The target is the ferritin-like metal-binding protein YciE from Roseobacteraceae.

Target sequence: MKVNDFQDLYIAELSELRSVEAQMADHLGALATQATNTSLADAITAHRNATENHRDRIDTLLQGHGATAGDSHDDASMHAILAETDKWAEMIDDSNLRDAGLIASLQRMEHYEIAVLGTLASWASKLGYDHDATVLSGILEDDKVCDARLTQIAQNGIDTKLH

Starting binder sequence: MSDAEIFEKLLARAEGIMKAILTQPENADQYVLNLRHVLRKIARHIREIEDEEMRAEFRRRLRDAVEDFLARLEDEDVRRQVREAYEEATA

Predicted complex (target, then binder):
């Protein structure tokens, strides 16, 4: 897809965000089974459910812009983050270290999402897409909450075991 | 992209938004704004085409798509807004 103006840029990046959410939703189930700490496994499962909801809401926004499968743009950054996550999970045998690595990787995913969502919510407002901005801001807040929960799990039960 | 390829992509986007208005009427106010932006892009593209015969053909196809959509709308406020968006874009 060629990007010729601000509206095209917004739609292209919104399509890329849809790919981000879809890739995460497809991967988080397997990551939850790799976690040993039960609070972490539960957090990953809850996040998968939220991510599926977010993907579906972004699909609805794209429908409102007349975007089709031909407008799809596959996000290379999330693909690389997920591949790196799998690599580290394979390399670490100790369950406490592996859980710590999983949290680090999950927080990288969240912060990538937060950066993209923050930009898109701002662009939506500038374009006059107030409904889009409201939906994207809500997803952004959900991701910040998830990131904070991962920090608490690390501090309260995983990092204390890493001496 | 050729002039025709650009027109086809933009018209398909407009028709996708029209479908969204019909299937998600609760979001119609926002979707009419989205449609207005695309209609402006289509009208601008047509004005920039040098081939007079192609301009006339694309104007007709746009008019026909909008008139067909207007006939399918039941909500009088949405119909009025869409007609205003089309007339503004093509003025």
């Amino acid at each position: 897809m060629k990007v010729n103006d601000f509206q095209d840029l917004y739609i292209a990046e919104l399509s890329e965000l849809r790919s981000v959410e879809a890739q995460m939703a497809d991967h988080l189930g397997a990551l939850a089974t790799q976690a040993t700490n039960t609070s972490l496994a539960d957090a990953i499962t809850a996040h998968r459910n939220a991510t599926e909801n977010h993907r579906d809401r972004i699909d609805t926004l794209l429908q409102g812009h007349g975007a089709t499968a031909g407008d799809s743009h596959d996000d290379a950054s999330m693909h690389a983050i997920l591949a790196e996550t799998d690599k580290w999970a394979e390399m670490i045998d100790d369950s406490n270290l592996r859980d710590a690595g999983l949290i680090a990787s999950l927080q990288r995913m969240e912060h990538y999402e937060i950066a993209v969502l923050g930009t898109l919510a701002s662009w939506a407002s500038k374009l006059g897409y107030d409904h889009d901005a409201t939906v994207l801001s809500g997803i952004l807040e959900d991701d910040k909450v998830c990131d904070a929960r991962l920090t608490q799990i690390a501090q309260n039960g995983i990092d204390t075991k890493l001496h | 992209m050729s002039d025709a390829e650009i027109f086809e992509k933009l018209l398909a986007r407009a028709e996708g938004i029209m479908k969204a208005i019909l299937t998600q009427p609760e979001n119609a106010d926002q979707y009419v704004l989205n449609l207005r932006h695309v209609l402006r892009k289509i009208a601008r593209h047509i004005r920039e085409i040098e081939d007079e015969e192609m301009r006339a053909e694309f104007r007709r196809r746009l008019r026909d798509a909008v008139e067909d959509f207007l006939a399918r709308l039941e909500d009088e406020d949405v119909r009025r807004q869409v007609r205003e968006a089309y007339e503004e874009a093509t003025a």

Every structure and every change in binding described here comes from computation, not measurement.

## Step 1: K41L and R44F

The binder's K41, on helix 2, forms salt bridges with target D5 and D8 and hydrogen bonds to Q7, while R44 only grazes D5. With K41L and R44F installed, the binder is predicted to prove far inferior, and the starting design remains the template. No reliable binding mode emerges. Both mutations put hydrophobic groups beside carboxylates, probably leaving those charges without partners.

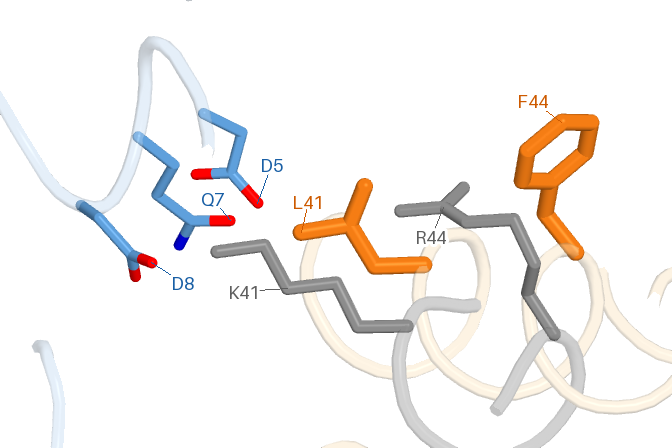
K41L and R44F near target D5, Q7 and D8, with old side chains gray, new ones orange and target residues blue. Each close-up shows one of several predicted models, with close polar atoms joined by dashes; the discussion ignores those that don't recur across predictions.

## Step 2: R13E, Q30E and R44Q

On the binder, R13 of helix 1 pairs with target D8 and rests on G66, Q30 touches Y129, D130 and H131, and R44 skims D5. Under this variant, the predicted interaction is strongly disfavoured, and the mutations are dropped. The model cannot place the binder confidently. Each change makes it more negative near a target aspartate, so repulsion is plausible.

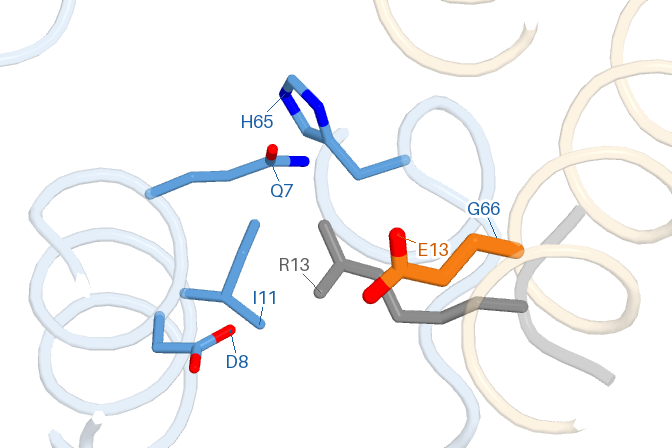
R13E with target Q7, D8, I11, H65 and G66.

## Step 3: I17D and Y31I

The binder's I17 lies against target H65, and its Y31 covers G64. Should I17D and Y31I be made, recognition is expected to deteriorate sharply, so the template stands. No convincing complex forms in the model. Burying an aspartate is costly, and isoleucine lacks a flat ring to lay over glycine; either could be responsible.

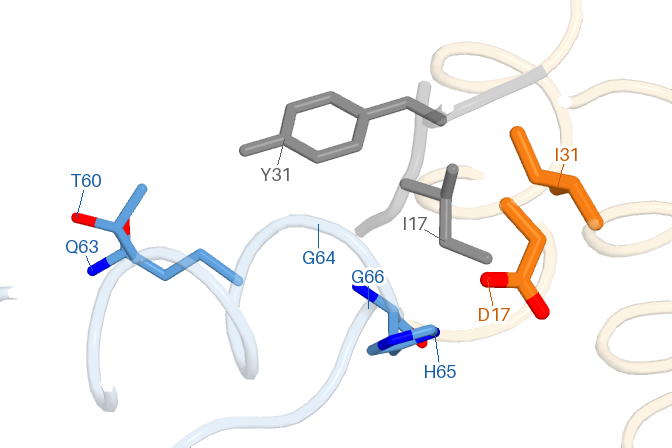
I17D and Y31I with target T60 and Q63 through G66.

## Step 4: L33Y and E53G

The binder's L33, on helix 2, just brushes target G128, while E53 on helix 3 has no lasting contact. The predicted verdict is a gain, and both mutations enter the template. Y33 hydrogen bonds to the target backbone at L127 and lies against G128 and Y129, and binder N34 now also meets Y129. Tyrosine's reach and hydroxyl probably explain the improvement, although G53, still without contacts, is not tested separately.

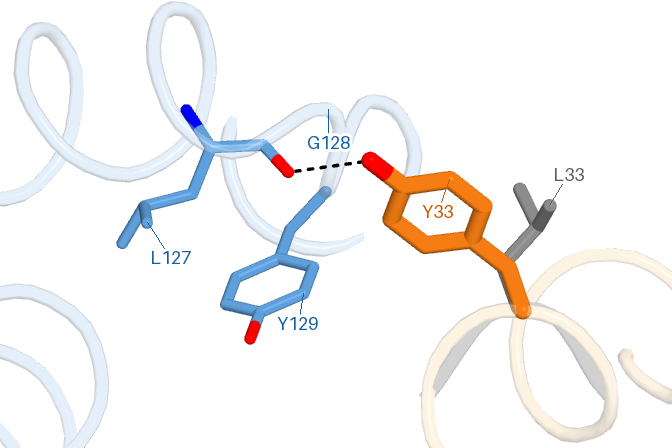
L33Y with target L127, G128 and Y129.

## Step 5: G16Y and Q30L

The binder's G16 sits lightly against target Q63 and G66. Its Q30 now hydrogen bonds to the backbone of G128, D130 and H131, and rests on Y129 and H131. These mutations, applied to the template, yield a much looser predicted binder and are discarded. No dependable pose is found. Leucine's side chain cannot make those hydrogen bonds, and tyrosine may not fit where glycine sat.

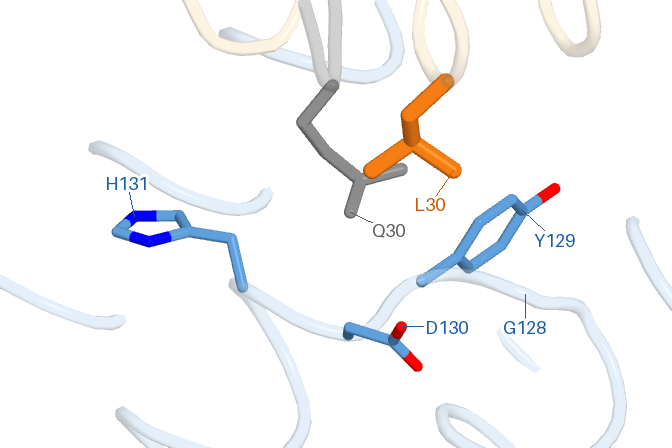
Q30L with target G128, Y129, D130 and H131.

## Step 6: R13M and Y31F

In the template, R13 pairs with target D8 and touches G66, and Y31 lies over G64. The variant built from it is predicted to be the weaker binder and is not kept. M13 makes only glancing contacts, while F31 still covers G64 and also meets T60. Binder K9 takes up D8, but Q30 loses several contacts. Since the ring contact survives, losing arginine's charge is the likelier cause.

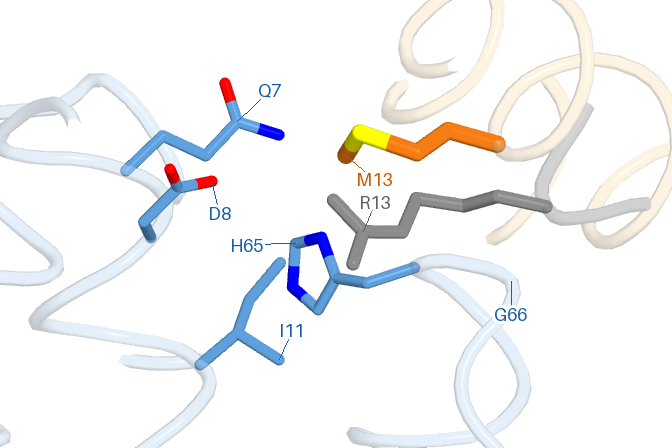
R13M with target Q7, D8, I11, H65 and G66.

## Step 7: G16L, N34H and K41S

The binder's G16 skims target Q63 and G66, and K41 bridges D5 and D8. Its N34 hydrogen bonds to the G64 backbone and touches H65 and Y129. With these three installed, the binder is expected to prove far inferior, and none is retained. Its placement becomes uncertain. Serine gives up the salt bridges, and the larger residues at 16 and 34 may crowd the target backbone.

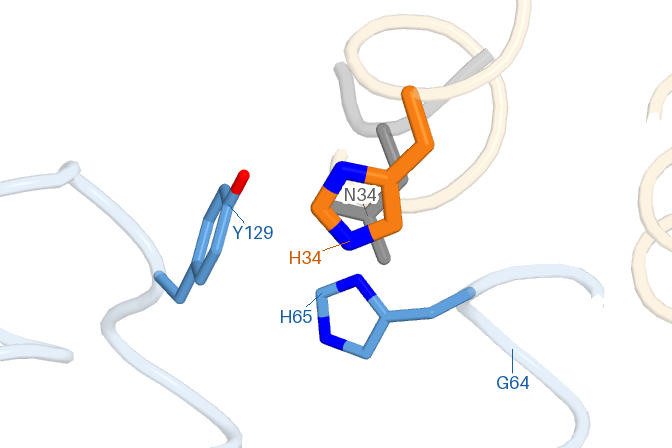
N34H with target G64, H65 and Y129.

## Step 8: N27I and Y33K

N27, in a binder loop, leans on target H131, while Y33 engages L127, G128 and Y129. Under this variant, the modelled interaction is disfavoured, leaving the template unchanged. I27 keeps the H131 contact, but K33 merely brushes G128. The binder's Q24 also loses its hydrogen bond to Q63, and N34 its contact with Y129. A flexible lysine appears to be a poor substitute for the ring.

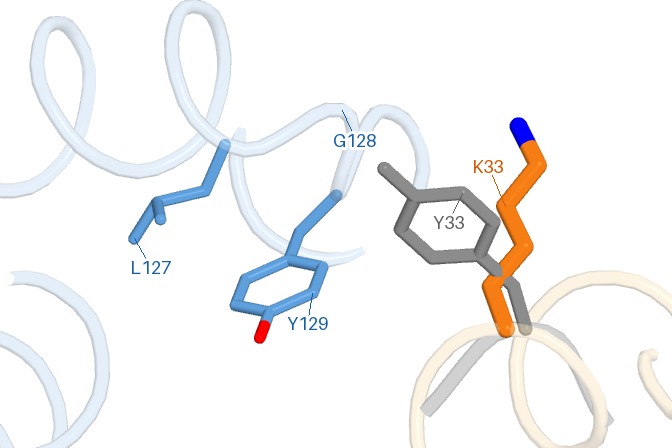
Y33K with target L127, G128 and Y129.

## Step 9: I42T, R79A and Q81R

The binder's I42 is on helix 2, and R79 and Q81 are on helix 4; none has a stable contact with the target. Should all three be mutated, recognition is predicted to improve, and they join the template. The new side chains also stay clear of the target, but binder K9 and R13 gain salt bridges to target D71. The effect seems indirect, and the contacts do not show which mutation matters.

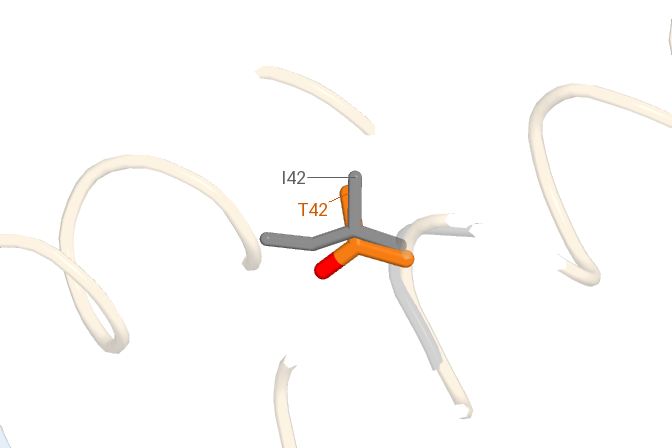
I42T, with no target residue close enough to draw.

## Step 10: Q24E, Y33K and H37A

The binder's loop residue Q24 hydrogen bonds to target Q63, Y33 holds L127 through Y129, and H37 packs and hydrogen bonds with Q7. The computed verdict is a heavy loss, so the template stays. No trustworthy complex results. Y33K also appeared in the weaker design of step 8, which makes it a suspect, but its companions may add to the damage.

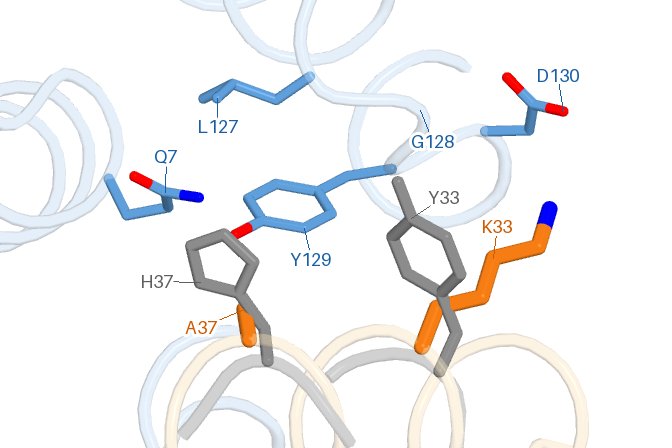
Y33K and H37A with target Q7 and L127 through D130.

## Step 11: A20L and Y33L

The binder's A20, on helix 1, lightly touches target Q63 and G64, and Y33 spans L127 through Y129. This pair yields a far looser binder in the prediction and is set aside. L20 settles on G64, but L33 only grazes G128. Despite new contacts at H65 and G66, binder R13 loses both salt bridges and Q24 lets go of Q63. Losing tyrosine probably hurts, and the extra bulk at 20 may displace its neighbours.

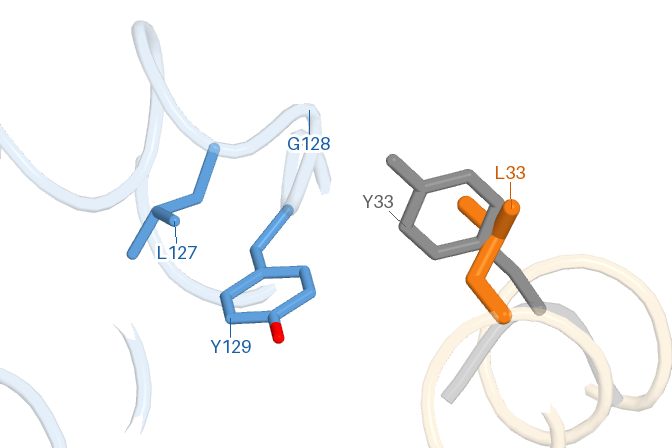
Y33L with target L127, G128 and Y129.

## Step 12: H37G and T90V

The binder's H37 rests against target Q7 and hydrogen bonds to it, whereas T90 on helix 4 has no persistent contact. The resulting variant is predicted to be the stronger binder and becomes the template. Neither G37 nor V90 contacts the target steadily, so the contacts do not explain the gain. The histidine does appear dispensable, which makes H37A a less likely culprit in step 10.

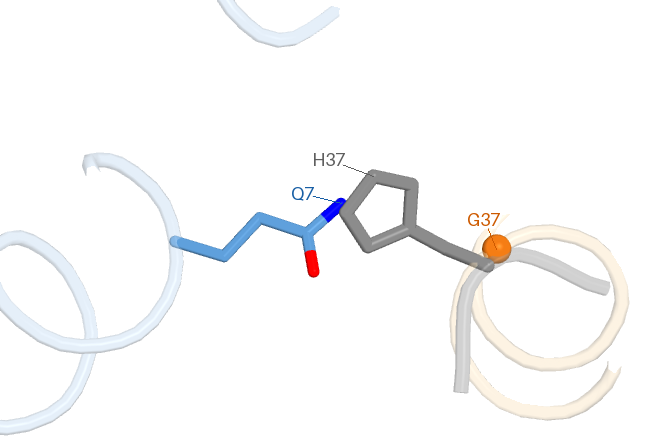
H37G with target Q7.

## Step 13: N27S and Y31N

The binder's N27 now only skims target H131, while Y31 still covers G64. With N27S and Y31N installed, the binder is modelled as inferior, and the template is retained. S27 touches H131 just as lightly, but N31 nearly loses G64. Glycine leaves the target's helix backbone exposed, and a small polar side chain probably covers it less well than a ring.

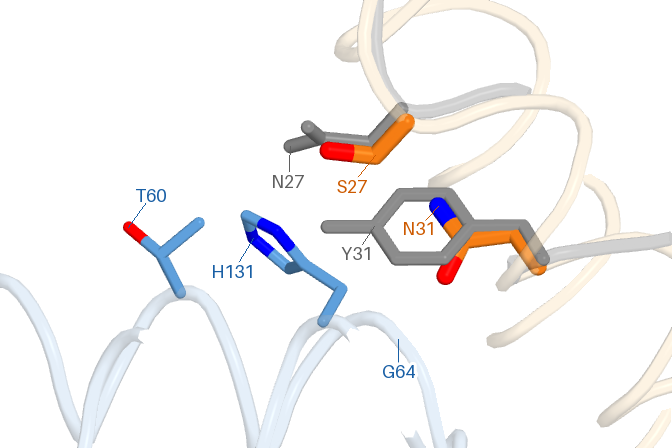
Y31N and N27S with target T60, G64 and H131.

## Step 14: G16E, Q24M and Y31L

The binder's G16 grazes target Q63 and G66, Q24 hydrogen bonds to Q63, and Y31 sits on G64. Under this variant, the interaction is predicted to be heavily disfavoured, and it is rejected. L31 still meets G64, but E16 finds no steady partner and M24 only brushes Q63. The binder shifts, and its R13 loses a contact with target I11. The missing hydrogen bond and the larger side chain at 16 are both plausible causes.

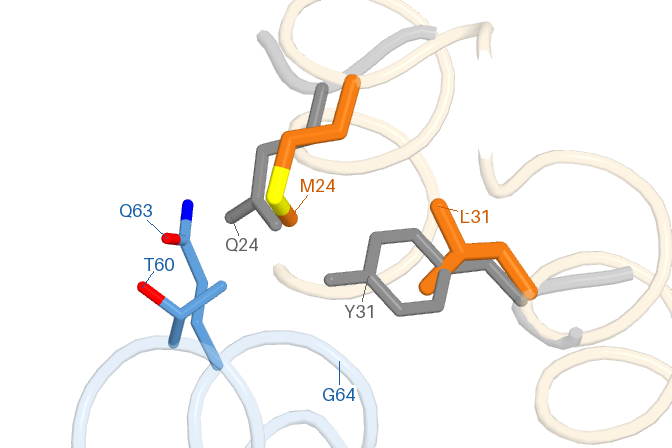
Q24M and Y31L with target T60, Q63 and G64.

## Step 15: R13G, Y33K and K41R

The binder's R13 pairs with target D8 and lies on I11 and G66, Y33 covers L127 through Y129, and K41 bridges D5 and D8. Should these mutations be made, predicted recognition deteriorates greatly, and the template holds. The model finds no credible pose. Two well-connected side chains disappear together, so this says little about K41R, which preserves the charge.

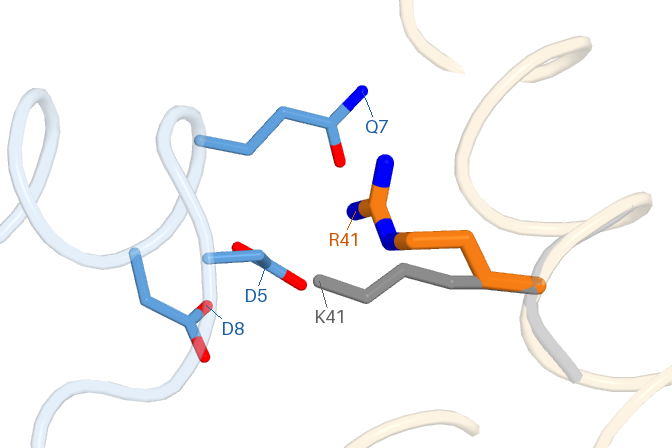
K41R, laid onto the earlier design's pose, with target D5, Q7 and D8.

## Step 16: N27P and N34E

The binder's N27 lightly touches target H131, while N34 hydrogen bonds to the G64 backbone and rests on Y129. The predicted verdict is a large loss, and neither mutation is kept. No well-defined complex appears. Charged glutamate cannot donate a hydrogen bond as asparagine does, and proline may distort the binder's loop.

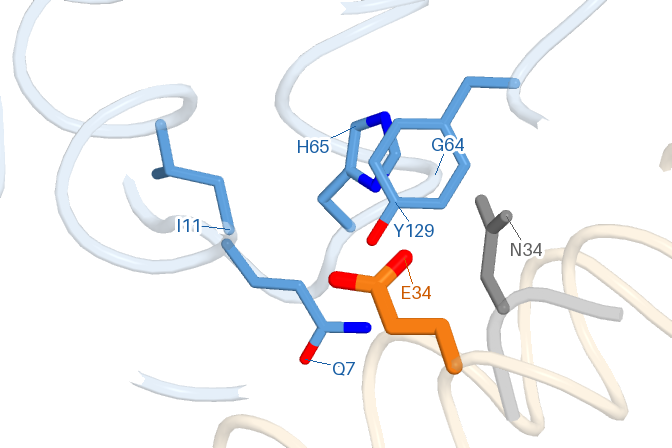
N34E with target Q7, I11, G64, H65 and Y129.

## What the target wants

The best design is the template from step 12, carrying L33Y, H37G, I42T, E53G, R79A, Q81R and T90V. Its modelled interface is confident, and it is predicted to bind far better than the starting design.

Final binder sequence: MSDAEIFEKLLARAEGIMKAILTQPENADQYVYNLRGVLRKTARHIREIEDEGMRAEFRRRLRDAVEDFLARLEDEDVARRVREAYEEAVA

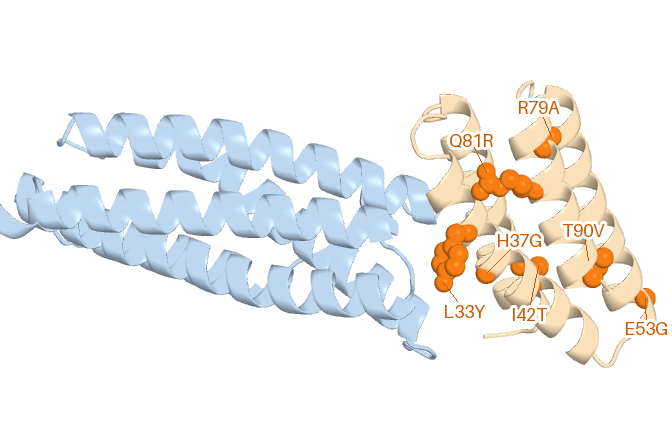
The final complex, with the target pale blue, the binder pale orange and side chains that differ from the start as orange spheres.

The predictions favour positive side chains at binder positions 13 and 41, with R13 facing target D8 and K41 facing D5 and D8. Along target Q63 to G66, they favour hydrophobic I17 against H65, a ring at 31 over G64, and the neutral amides Q24 and N34 bonding to Q63 and the G64 backbone. At target L127 to H131, they favour Y33 and Q30, which combine packing with hydrogen bonds to the backbone. Position 37 appears to need no side chain.

They suggest avoiding lost positive charge near the aspartates, acidic replacements at the interface, added bulk at 16 or 20, and lysine or leucine at 33. Every step combines mutations, so each of these preferences is an inference rather than the isolated effect of one residue.